Engineer: Our target is kinesin light chain, from Pleosporales. The surface the binder covers is built mostly from helices: greasy and aromatic side chains form its floor, with charged and polar groups around them. The binder is a 90-residue helical minibinder. These are the starting sequences.
Target: MRALIWKCAITLFSDGRWKEAEDLFEQELQTRKRVLGDEHPHTLSSIGNLASTYGNQGRWKEAEELEVQVMEARKRVLGNEHPHTLTSIDNLA
Starting binder: SKEYAKRYKELRKIVEKLSTDESMEEFWNSINLEEMKIVKQVKADMFVEKRREKGVSEKQIKRELKNVKKILDNMVEDKATDEEEKKLNQ

Predicted complex (target, then binder):
Amino acid sequence: MRALIWKCAITLFSDGRWKEAEDLFEQELQTRKRVLGDEHPHTLSSIGNLASTYGNQGRWKEAEELEVQVMEARKRVLGNEHPHTLTSIDNLA
Amino acid sequence: SKEYAKRYKELRKIVEKLSTDESMEEFWNSINLEEMKIVKQVKADMFVEKRREKGVSEKQIKRELKNVKKILDNMVEDKATDEEEKKLNQ
Repeated sequence: MRALIWKCAITLFSDGRWKEAEDLFEQELQTRKRVLGDEHPHTLSSIGNLASTYGNQGRWKEAEELEVQVMEARKRVLGNEHPHTLTSIDNLA
Repeated sequence: SKEYAKRYKELRKIVEKLSTDESMEEFWNSINLEEMKIVKQVKADMFVEKRREKGVSEKQIKRELKNVKKILDNMVEDKATDEEEKKLNQ
């Protein structure tokens, strides 16, 4: 499941089909929330994927809001100096 | 290195043929973290090649690739998390 969704989304990106890729990542996020919980690392990655999709659509404020959400969750779950937390901080710079 | 180039070609052939949830899940479980980093590069290269084929400018492709690489980084992180969870369940 996880491998198919990001493969299909990247293919859609390659075709310039940003909205359809957004729909796939939203579906991935909802599935991971239901199965793994809101703060599971895979769930947080899904929020980041949606943010990156918004970035390619030029929706900078929406992308930033999601990246802040991921960063704050990673700080709580992994700690302020964890590599994934630092990646989230860098993504917002 | 010669070893990296050989594995890149092998993994790219597989990635190009993947078509079902089952084959993709099987592939995910069959490769290690270092190989997943190679898959990241394979997918990035395939993305760039397709955008060039469609006539998208290099400047625009560079912008698009930044966001695509974030998604591919999350793929690698998901694999790393799976490997960590396997260790905890042992």
What holds the two together at the outset?

Analyst: Every structure and effect here is computed, not measured: each comes from comparing how a structure prediction model scores the interfaces. In the starting model, the binder's fourth helix does most of the work. Its Ile71 sits among the target's Ile10, Phe13, Phe25, Asn49 and Ser52, while its Asp78 pairs with the target's Arg32. The binder's second helix covers target residues Ala3, Leu4 and Lys7, and its third lies along Phe13, Ser14 and Asp15 of the target.

Engineer: The first step combines Lys70Arg, Met75Lys, Glu77Ala and Glu85Gln, all on the binder's fourth helix. Lys70 lies against the target's Asn91 and Met75 against its Trp6. Glu77 pairs with Arg74 and touches His84, and Glu85 hydrogen-bonds to His40.

Analyst: The variant ranks about level, so the running best is unchanged. Arg70 adds a side-chain hydrogen bond to the backbone of the target's Asn91, Lys75 stays on Trp6 and Ala77 on His84. The salt bridge to Arg74 and the bond to His40 disappear. Gains and losses may simply offset each other.

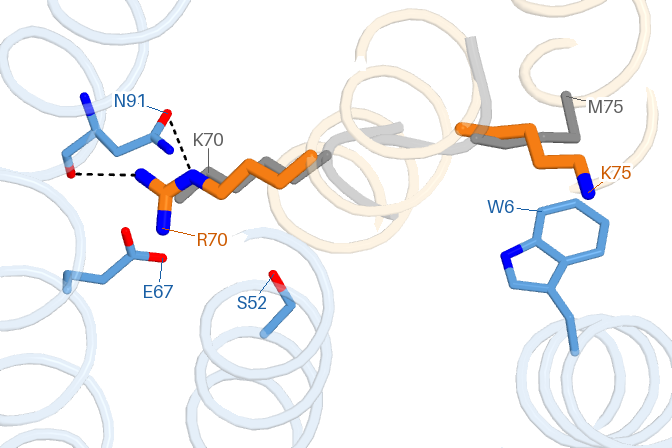
Close-up of Lys70Arg and Met75Lys with the target's Trp6, Ser52, Glu67 and Asn91; the old side chains are gray, the new ones orange and the target's residues blue. Here and below, any dashes link polar atoms that lie close in one sampled model; the text follows the consensus of the predictions, so the two can differ.

Engineer: Next come Glu64Phe and Val68Ala, one turn apart on helix 4. Glu64 rests against the target's Trp18, Val68 against its Phe13.

Analyst: This pair ranks far lower, and the running best stays. The model no longer places the binder with any confidence, so there are no new contacts to read. Ala68 offers less greasy surface to Phe13, which may contribute, but the two mutations can't be separated.

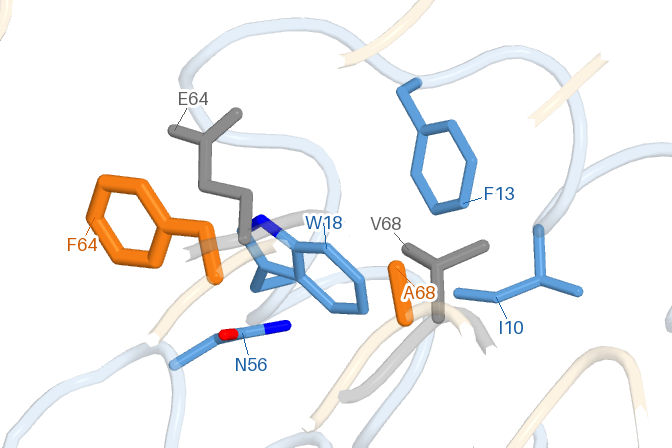
Close-up of Glu64Phe and Val68Ala with the target's Ile10, Phe13, Trp18 and Asn56.

Engineer: Now four mutations on helix 4: Arg63Ala, Glu64Leu, Lys70Arg and Ile71Val. Arg63 only grazes the target's Asn56; Glu64 and Lys70 touch Trp18 and Asn91, and Ile71 fills the greasy pocket.

Analyst: There is no real change in rank, and the running best holds. Leu64 keeps Trp18 and adds Asn56, while Arg70 again bonds to Asn91. Val71 still reaches Ile10, Phe13 and Asn49 of the target but loses Phe25 and Ser52, as its smaller size would suggest.

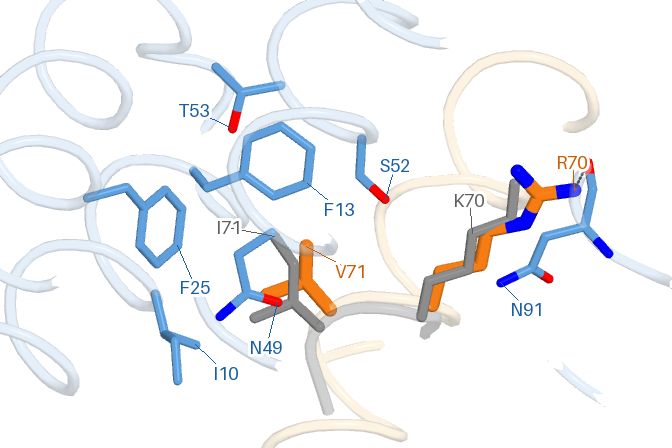
Close-up of Ile71Val and Lys70Arg with the target's Ile10, Phe13, Phe25, Asn49, Ser52, Thr53 and Asn91.

Engineer: A single mutation follows: Asn67Tyr, mid-helix 4. Asn67 sits against the target's Ser52, Gly55 and Asn56, with a hydrogen bond to Asn56.

Analyst: It ranks on a par with the running best, which is kept. Tyr67 covers the same three residues and trades the bond to Asn56 for one to the backbone of Gly55. The ring is larger but still carries a polar group, which may be why the swap is neutral.

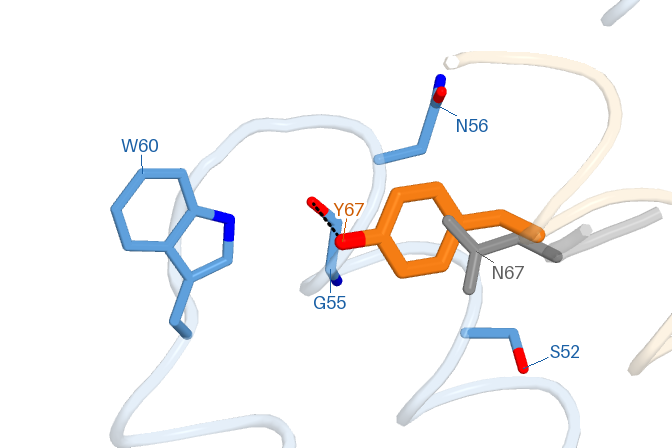
Close-up of Asn67Tyr with the target's Ser52, Gly55, Asn56 and Trp60.

Engineer: Another mutation on its own: Glu77Ile, further along helix 4. Glu77 forms a salt bridge with the target's Arg74 and lies against His84.

Analyst: This is predicted to boost binding, and Glu77Ile joins the running best. Ile77 gives up the salt bridge but stays against His84, and the binder's Asn74 now hydrogen-bonds to Arg74. A greasy side chain probably suits the face of His84 better than an acid does.

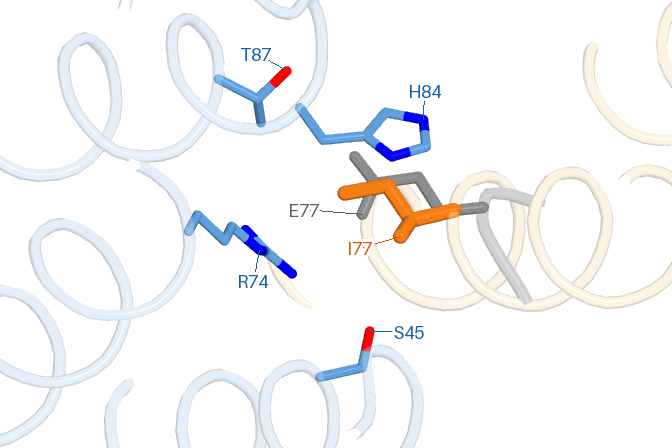
Close-up of Glu77Ile with the target's Ser45, Arg74, His84 and Thr87.

Engineer: From that design, the step is Leu18Met with Asp78Glu. Leu18, in the loop before helix 2, makes a backbone hydrogen bond to the target's Lys7. Asp78, on helix 4, pairs with Arg32 and hydrogen-bonds to His42 and Ser45.

Analyst: Together they rank lower, so neither is carried forward. Met18 reaches the target's Trp6 but loses the bond to Lys7. Glu78 keeps the charge pairing with Arg32 and loses both hydrogen bonds; its extra length may fit less well there.

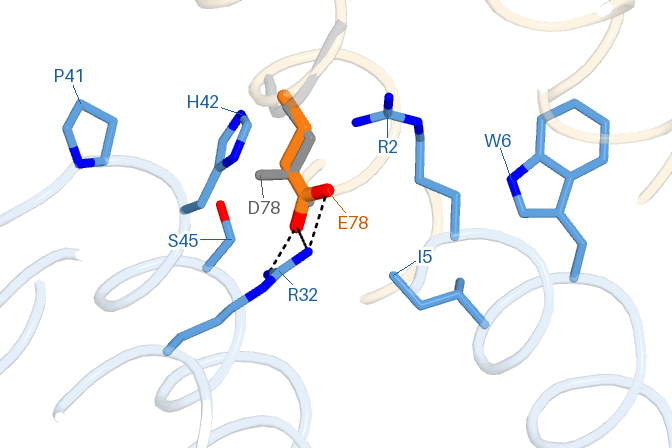
Close-up of Asp78Glu with the target's Arg2, Ile5, Trp6, Arg32, Pro41, His42 and Ser45.

Engineer: Asn67Gln and Asp73Leu are next, both on helix 4. Asn67 still touches Ser52, Gly55 and Asn56 of the target and bonds to Asn56; Asp73 has only a faint touch on Thr87.

Analyst: The pair is predicted to diminish binding, and the running best remains. Gln67 covers the same residues without the hydrogen bond, and Leu73 now lies against Thr87. The lost bond may matter, though Leu73 could equally be at fault.

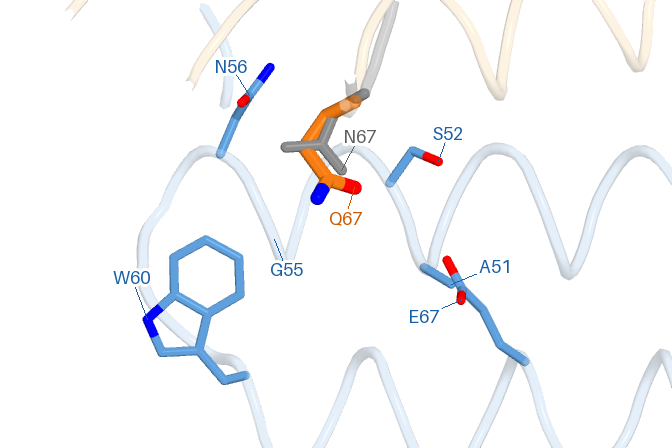
Close-up of Asn67Gln with the target's Ala51, Ser52, Gly55, Asn56, Trp60 and Glu67.

Engineer: The same helix takes Asn67Val and Asp78Tyr. Asn67 has its bond to the target's Asn56, and Asp78 its salt bridge to Arg32 plus bonds to His42 and Ser45.

Analyst: This one drops far down the ranking and is set aside. Val67 touches Trp18, Ser52 and Asn56 without a hydrogen bond. Tyr78 does bond to Arg32 and His42, but it has no negative charge to pair with Arg32, a likely cost. The binder's Asn74 also loses its bonds to Arg74 and the backbone of Ser45.

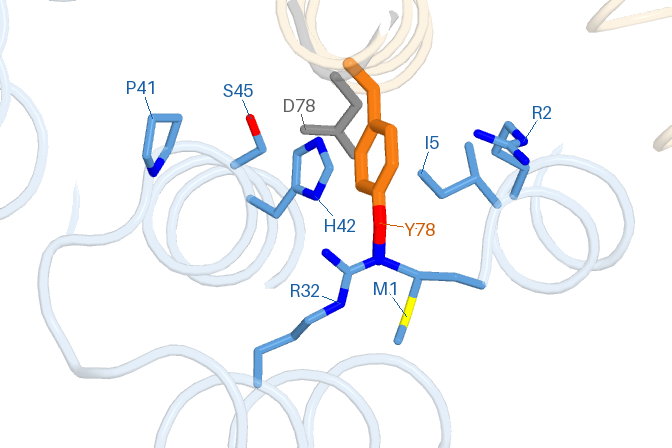
Close-up of Asp78Tyr with the target's Met1, Arg2, Ile5, Arg32, Pro41, His42 and Ser45.

Engineer: Asn74Lys is tried alone. On helix 4, Asn74 hydrogen-bonds to the target's Asn49, Arg74 and the backbone of Ser45.

Analyst: The mutation ranks far lower, and Asn74 stays. The binder's placement becomes too uncertain for its contacts to be trusted. Lysine brings a positive charge close to the target's Arg74, and the resulting repulsion may be part of the problem.

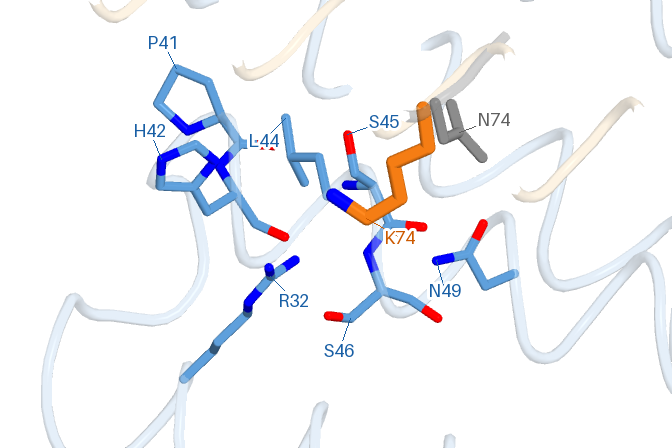
Close-up of Asn74Lys, the variant laid onto the earlier design's pose, with the target's Arg32, Pro41, His42, Leu44, Ser45, Ser46 and Asn49.

Engineer: Four mutations spread over the binder: Thr20Ser in the loop, Glu22Lys on helix 2, Met46Glu on helix 3 and Asn67Tyr on helix 4. Only Asn67 has lasting contacts, with the target's Ser52, Gly55 and Asn56.

Analyst: The set ranks higher, and all four enter the running best. Tyr67 covers the same residues, this time without a hydrogen bond, Ser20 grazes Leu4, and the binder's Ile77 gains Thr87. Lys22 and Glu46 remain clear of the target. The contacts don't explain the gain, and no single mutation can claim it.

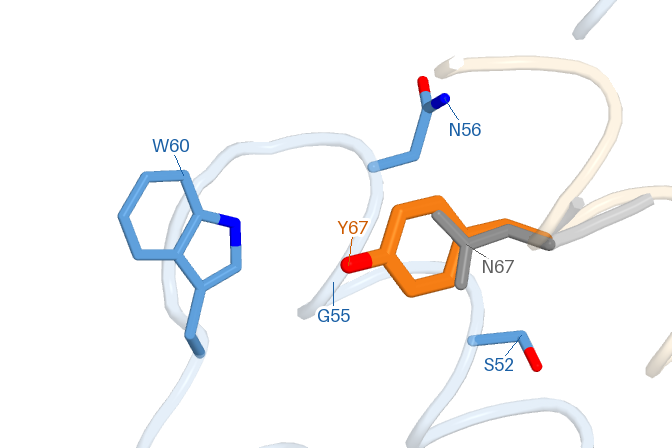
Close-up of Asn67Tyr with the target's Ser52, Gly55, Asn56 and Trp60.

Engineer: Building on that, the step is Ser20Ala, Glu64Phe, Tyr67Glu and Asp78Gly. Ser20 hardly meets the target's Leu4, Glu64 touches Trp18, Tyr67 covers the Ser52 to Asn56 stretch, and Asp78 pairs with Arg32.

Analyst: The result ranks far lower, and none of it is kept. Phe64 loses Trp18, Glu67 keeps only Asn56, and Gly78 has no side chain to pair with Arg32. That missing charge is a plausible cause among several, since helix 3 also loses contacts with the target's Phe13 and Ser14.

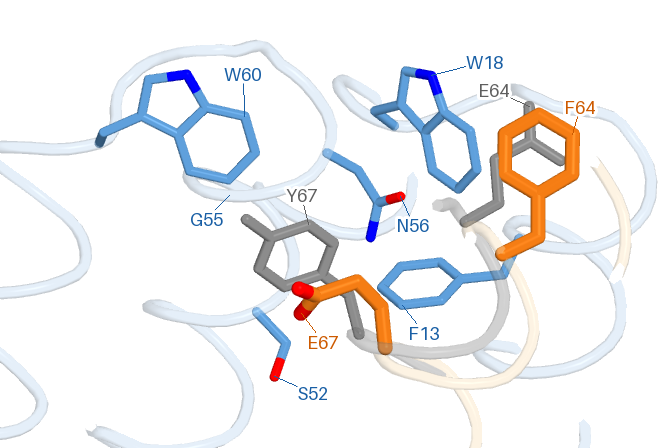
Close-up of Tyr67Glu and Glu64Phe with the target's Phe13, Trp18, Ser52, Gly55, Asn56 and Trp60.

Engineer: Attention moves to Asp21Ile on helix 2 and Val39Phe on helix 3. Asp21 rests against the target's Leu4; Val39 just brushes Trp6.

Analyst: Binding is predicted to diminish, leaving the running best in place. Ile21 touches both Met1 and Leu4, and the binder's Glu25 gains a bond to the backbone of Met1, while Phe39 loses its slight touch. The contacts alone don't account for the drop.

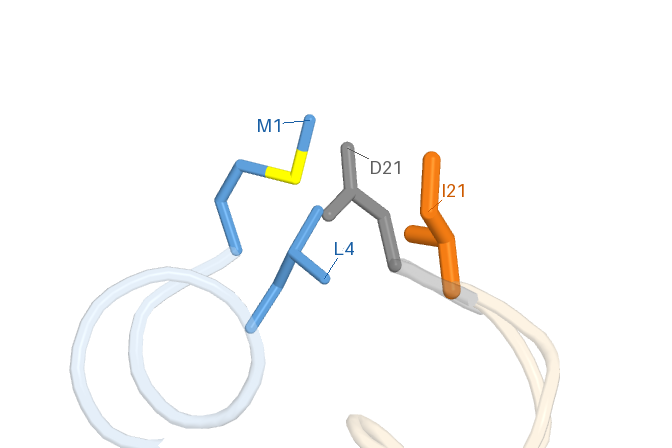
Close-up of Asp21Ile with the target's Met1 and Leu4.

Engineer: Asp21 changes again, now as Asp21Asn, together with Met75Glu on helix 4. Asp21 touches the target's Leu4 and Met75 its Trp6.

Analyst: This variant ranks far lower and is dropped. Asn21 shifts to a weak touch on Lys7, while Glu75 stays against Trp6. Losing an acid near the positive Lys7 may hurt, but Met75Glu could also be responsible. Contacts to Lys7, Ala3 and His40 vanish elsewhere.

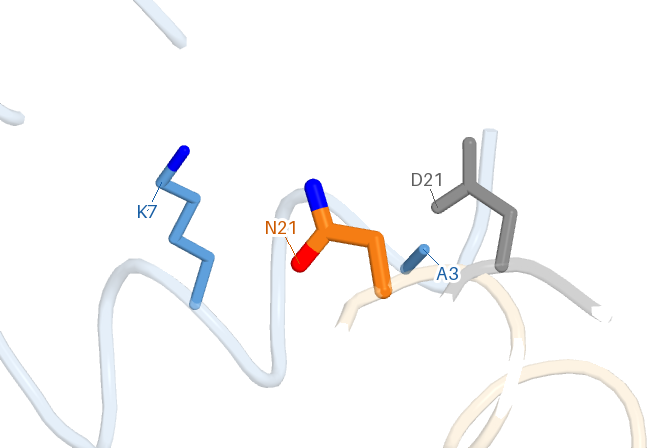
Close-up of Asp21Asn, the old binder laid onto the new pose, with the target's Ala3 and Lys7.

Engineer: The next set is Leu18Ile in the loop, with Leu72Phe, Ala80Val and Glu84Asp on helix 4. Leu18 bonds through its backbone to the target's Lys7 and lies against it. Leu72 has no lasting contact, Ala80 grazes His84, and Glu84 grazes His82.

Analyst: It falls far below the running best, which stands. Ile18 loses Lys7 entirely, and Asp84 touches nothing. Phe72 reaches Ile10 and Val80 settles on His84, yet these additions don't rescue the design. The loss at Lys7 may contribute, but four mutations came together.

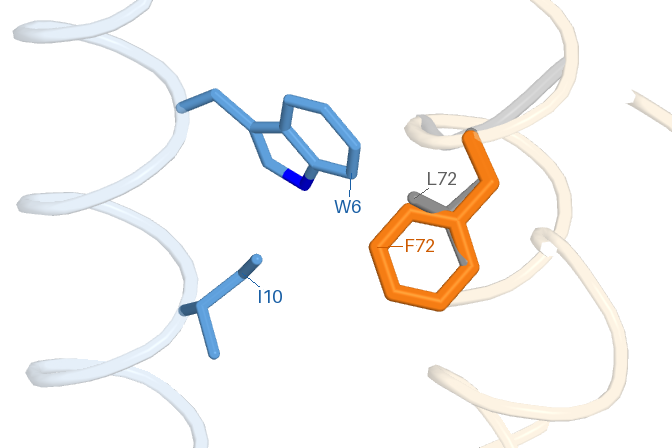
Close-up of Leu72Phe with the target's Trp6 and Ile10.

Engineer: Lys50Ile on helix 3 is paired with Glu85Lys near the end of helix 4. Lys50 rests on the target's Ser14, and Glu85 bonds to His40.

Analyst: The ranking barely moves, and the running best is retained. Ile50 still covers Ser14, whereas Lys85 loses His40. That bond seems to add little, since its loss in the first step was also neutral.

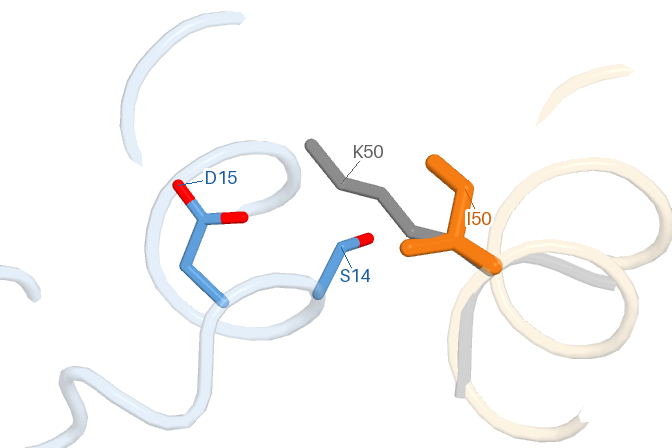
Close-up of Lys50Ile with the target's Ser14 and Asp15.

Engineer: Lys43Tyr on helix 3 comes with Tyr67Ser on helix 4. Lys43 lies along the target's Trp6 and Ile10, and Tyr67 over Ser52, Gly55 and Asn56.

Analyst: The pair ranks higher, and both mutations are carried forward. Tyr43 touches Lys7 and Ile10, while the smaller Ser67 keeps Ser52 and Asn56. Elsewhere, the binder's Val15 gains a backbone bond to Lys7, Trp28 meets Trp6, and Val68 meets Trp18. An aromatic ring may suit Ile10 better than a charged lysine, but the credit can't be divided.

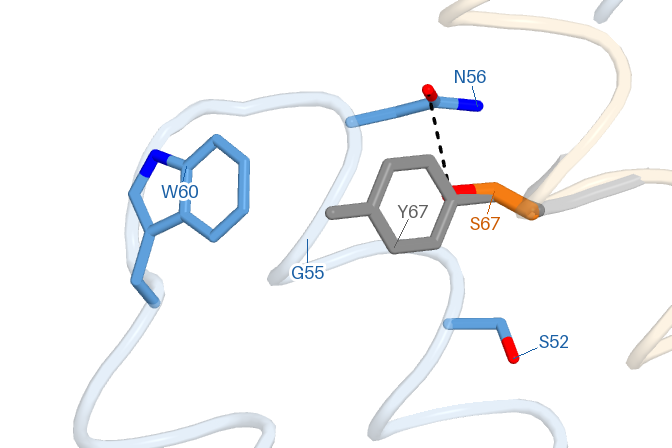
Close-up of Tyr67Ser with the target's Ser52, Gly55, Asn56 and Trp60.

Engineer: On the updated design, the step is Lys50Arg, Glu64Asp, Leu72Phe and Asp78Glu. Lys50 touches the target's Ser14, Glu64 its Trp18 and Leu72 its Ile10. Asp78 pairs with Arg32, bonds to Ser45 and lies against Trp6 and His42.

Analyst: The variant ranks far lower, and nothing is kept. Arg50, Asp64 and Phe72 hold their contacts. Glu78 pairs with both Arg2 and Arg32 but loses the bond to Ser45, so extra charge pairing evidently doesn't compensate. The binder's Glu16 and Leu18 also lose their backbone bonds to Lys7.

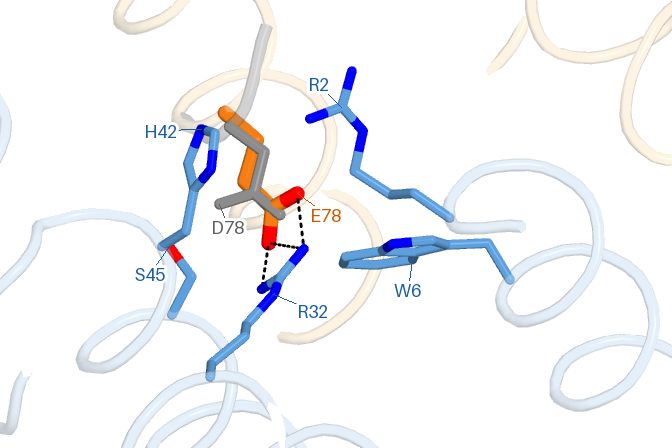
Close-up of Asp78Glu with the target's Arg2, Trp6, Arg32, His42 and Ser45.

Engineer: Met24Trp stands alone on helix 2. Met24 lies across the target's Ala3, Leu4 and Lys7.

Analyst: It ranks lower, and Met24 is retained. Trp24 gains a side-chain bond to the backbone of Ala3 and keeps Ala3 and Leu4, but loses Lys7. The bulkier ring may be too large for this spot.

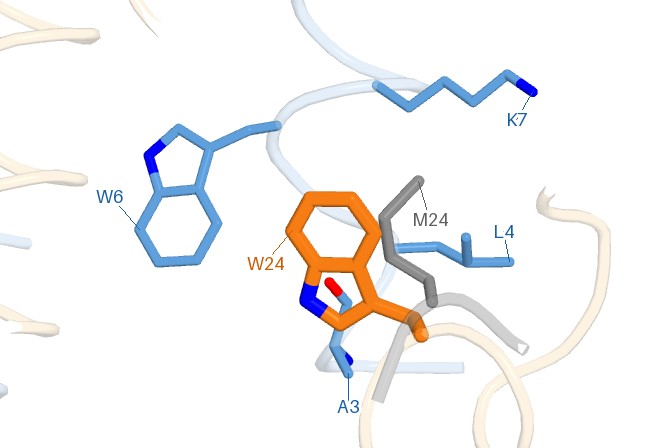
Close-up of Met24Trp with the target's Ala3, Leu4, Trp6 and Lys7.

Engineer: Which design comes out on top, and what does it carry?

Analyst: The best is the design that gained Lys43Tyr and Tyr67Ser. Against the start it carries Thr20Ser, Glu22Lys, Lys43Tyr, Met46Glu, Asn67Ser and Glu77Ile, and it ranks far higher, with a confidently modelled interface.
Final binder: SKEYAKRYKELRKIVEKLSSDKSMEEFWNSINLEEMKIVKQVYADEFVEKRREKGVSEKQIKRELKSVKKILDNMVIDKATDEEEKKLNQ

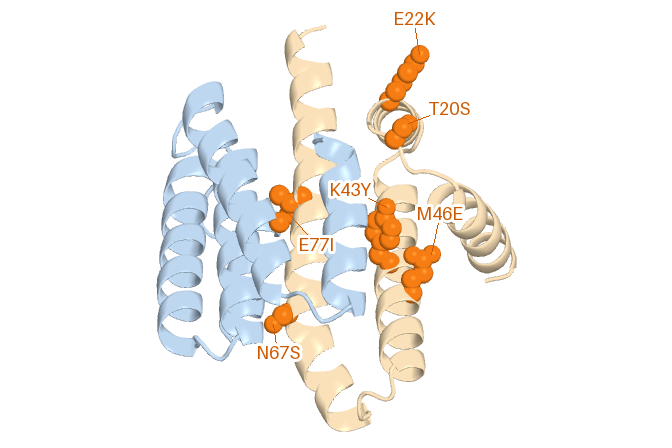
The whole final complex, with the target pale blue, the binder pale orange and the side chains that differ from the start as orange spheres.

Engineer: So what does this target want from a binder?

Analyst: The predictions favor a fourth helix that is greasy where it meets the target's core and polar where it meets the rim. Ile71 and Val68 serve the pocket around Phe13; valine at 71 appears tolerable, while alanine at 68 appears only in a failed pair. Asn74 is worth keeping for its bonds to Ser45, Asn49 and Arg74, as lysine fails there by itself. Isoleucine at 77, against His84, is the clearest single gain.

Asp78 looks valuable opposite Arg32: glutamate, tyrosine and glycine all appear in lower-ranked designs, though always with other mutations. Position 67 accepts asparagine, tyrosine or serine, while glutamine, valine and glutamate occur only in losing sets. On helix 2, methionine at 24 is favored over tryptophan, and Asp21 is best left alone, with the same caveat about company. Tyrosine at 43 is promising but unproven by itself.

The things to avoid are a positive charge at 74, phenylalanine at 64, which appears in two poor sets, and changes to Leu18 that cost the backbone bond to Lys7. Positions 50, 70 and 85 look more forgiving. All of this describes what the model prefers; whether any of these designs truly binds remains unknown.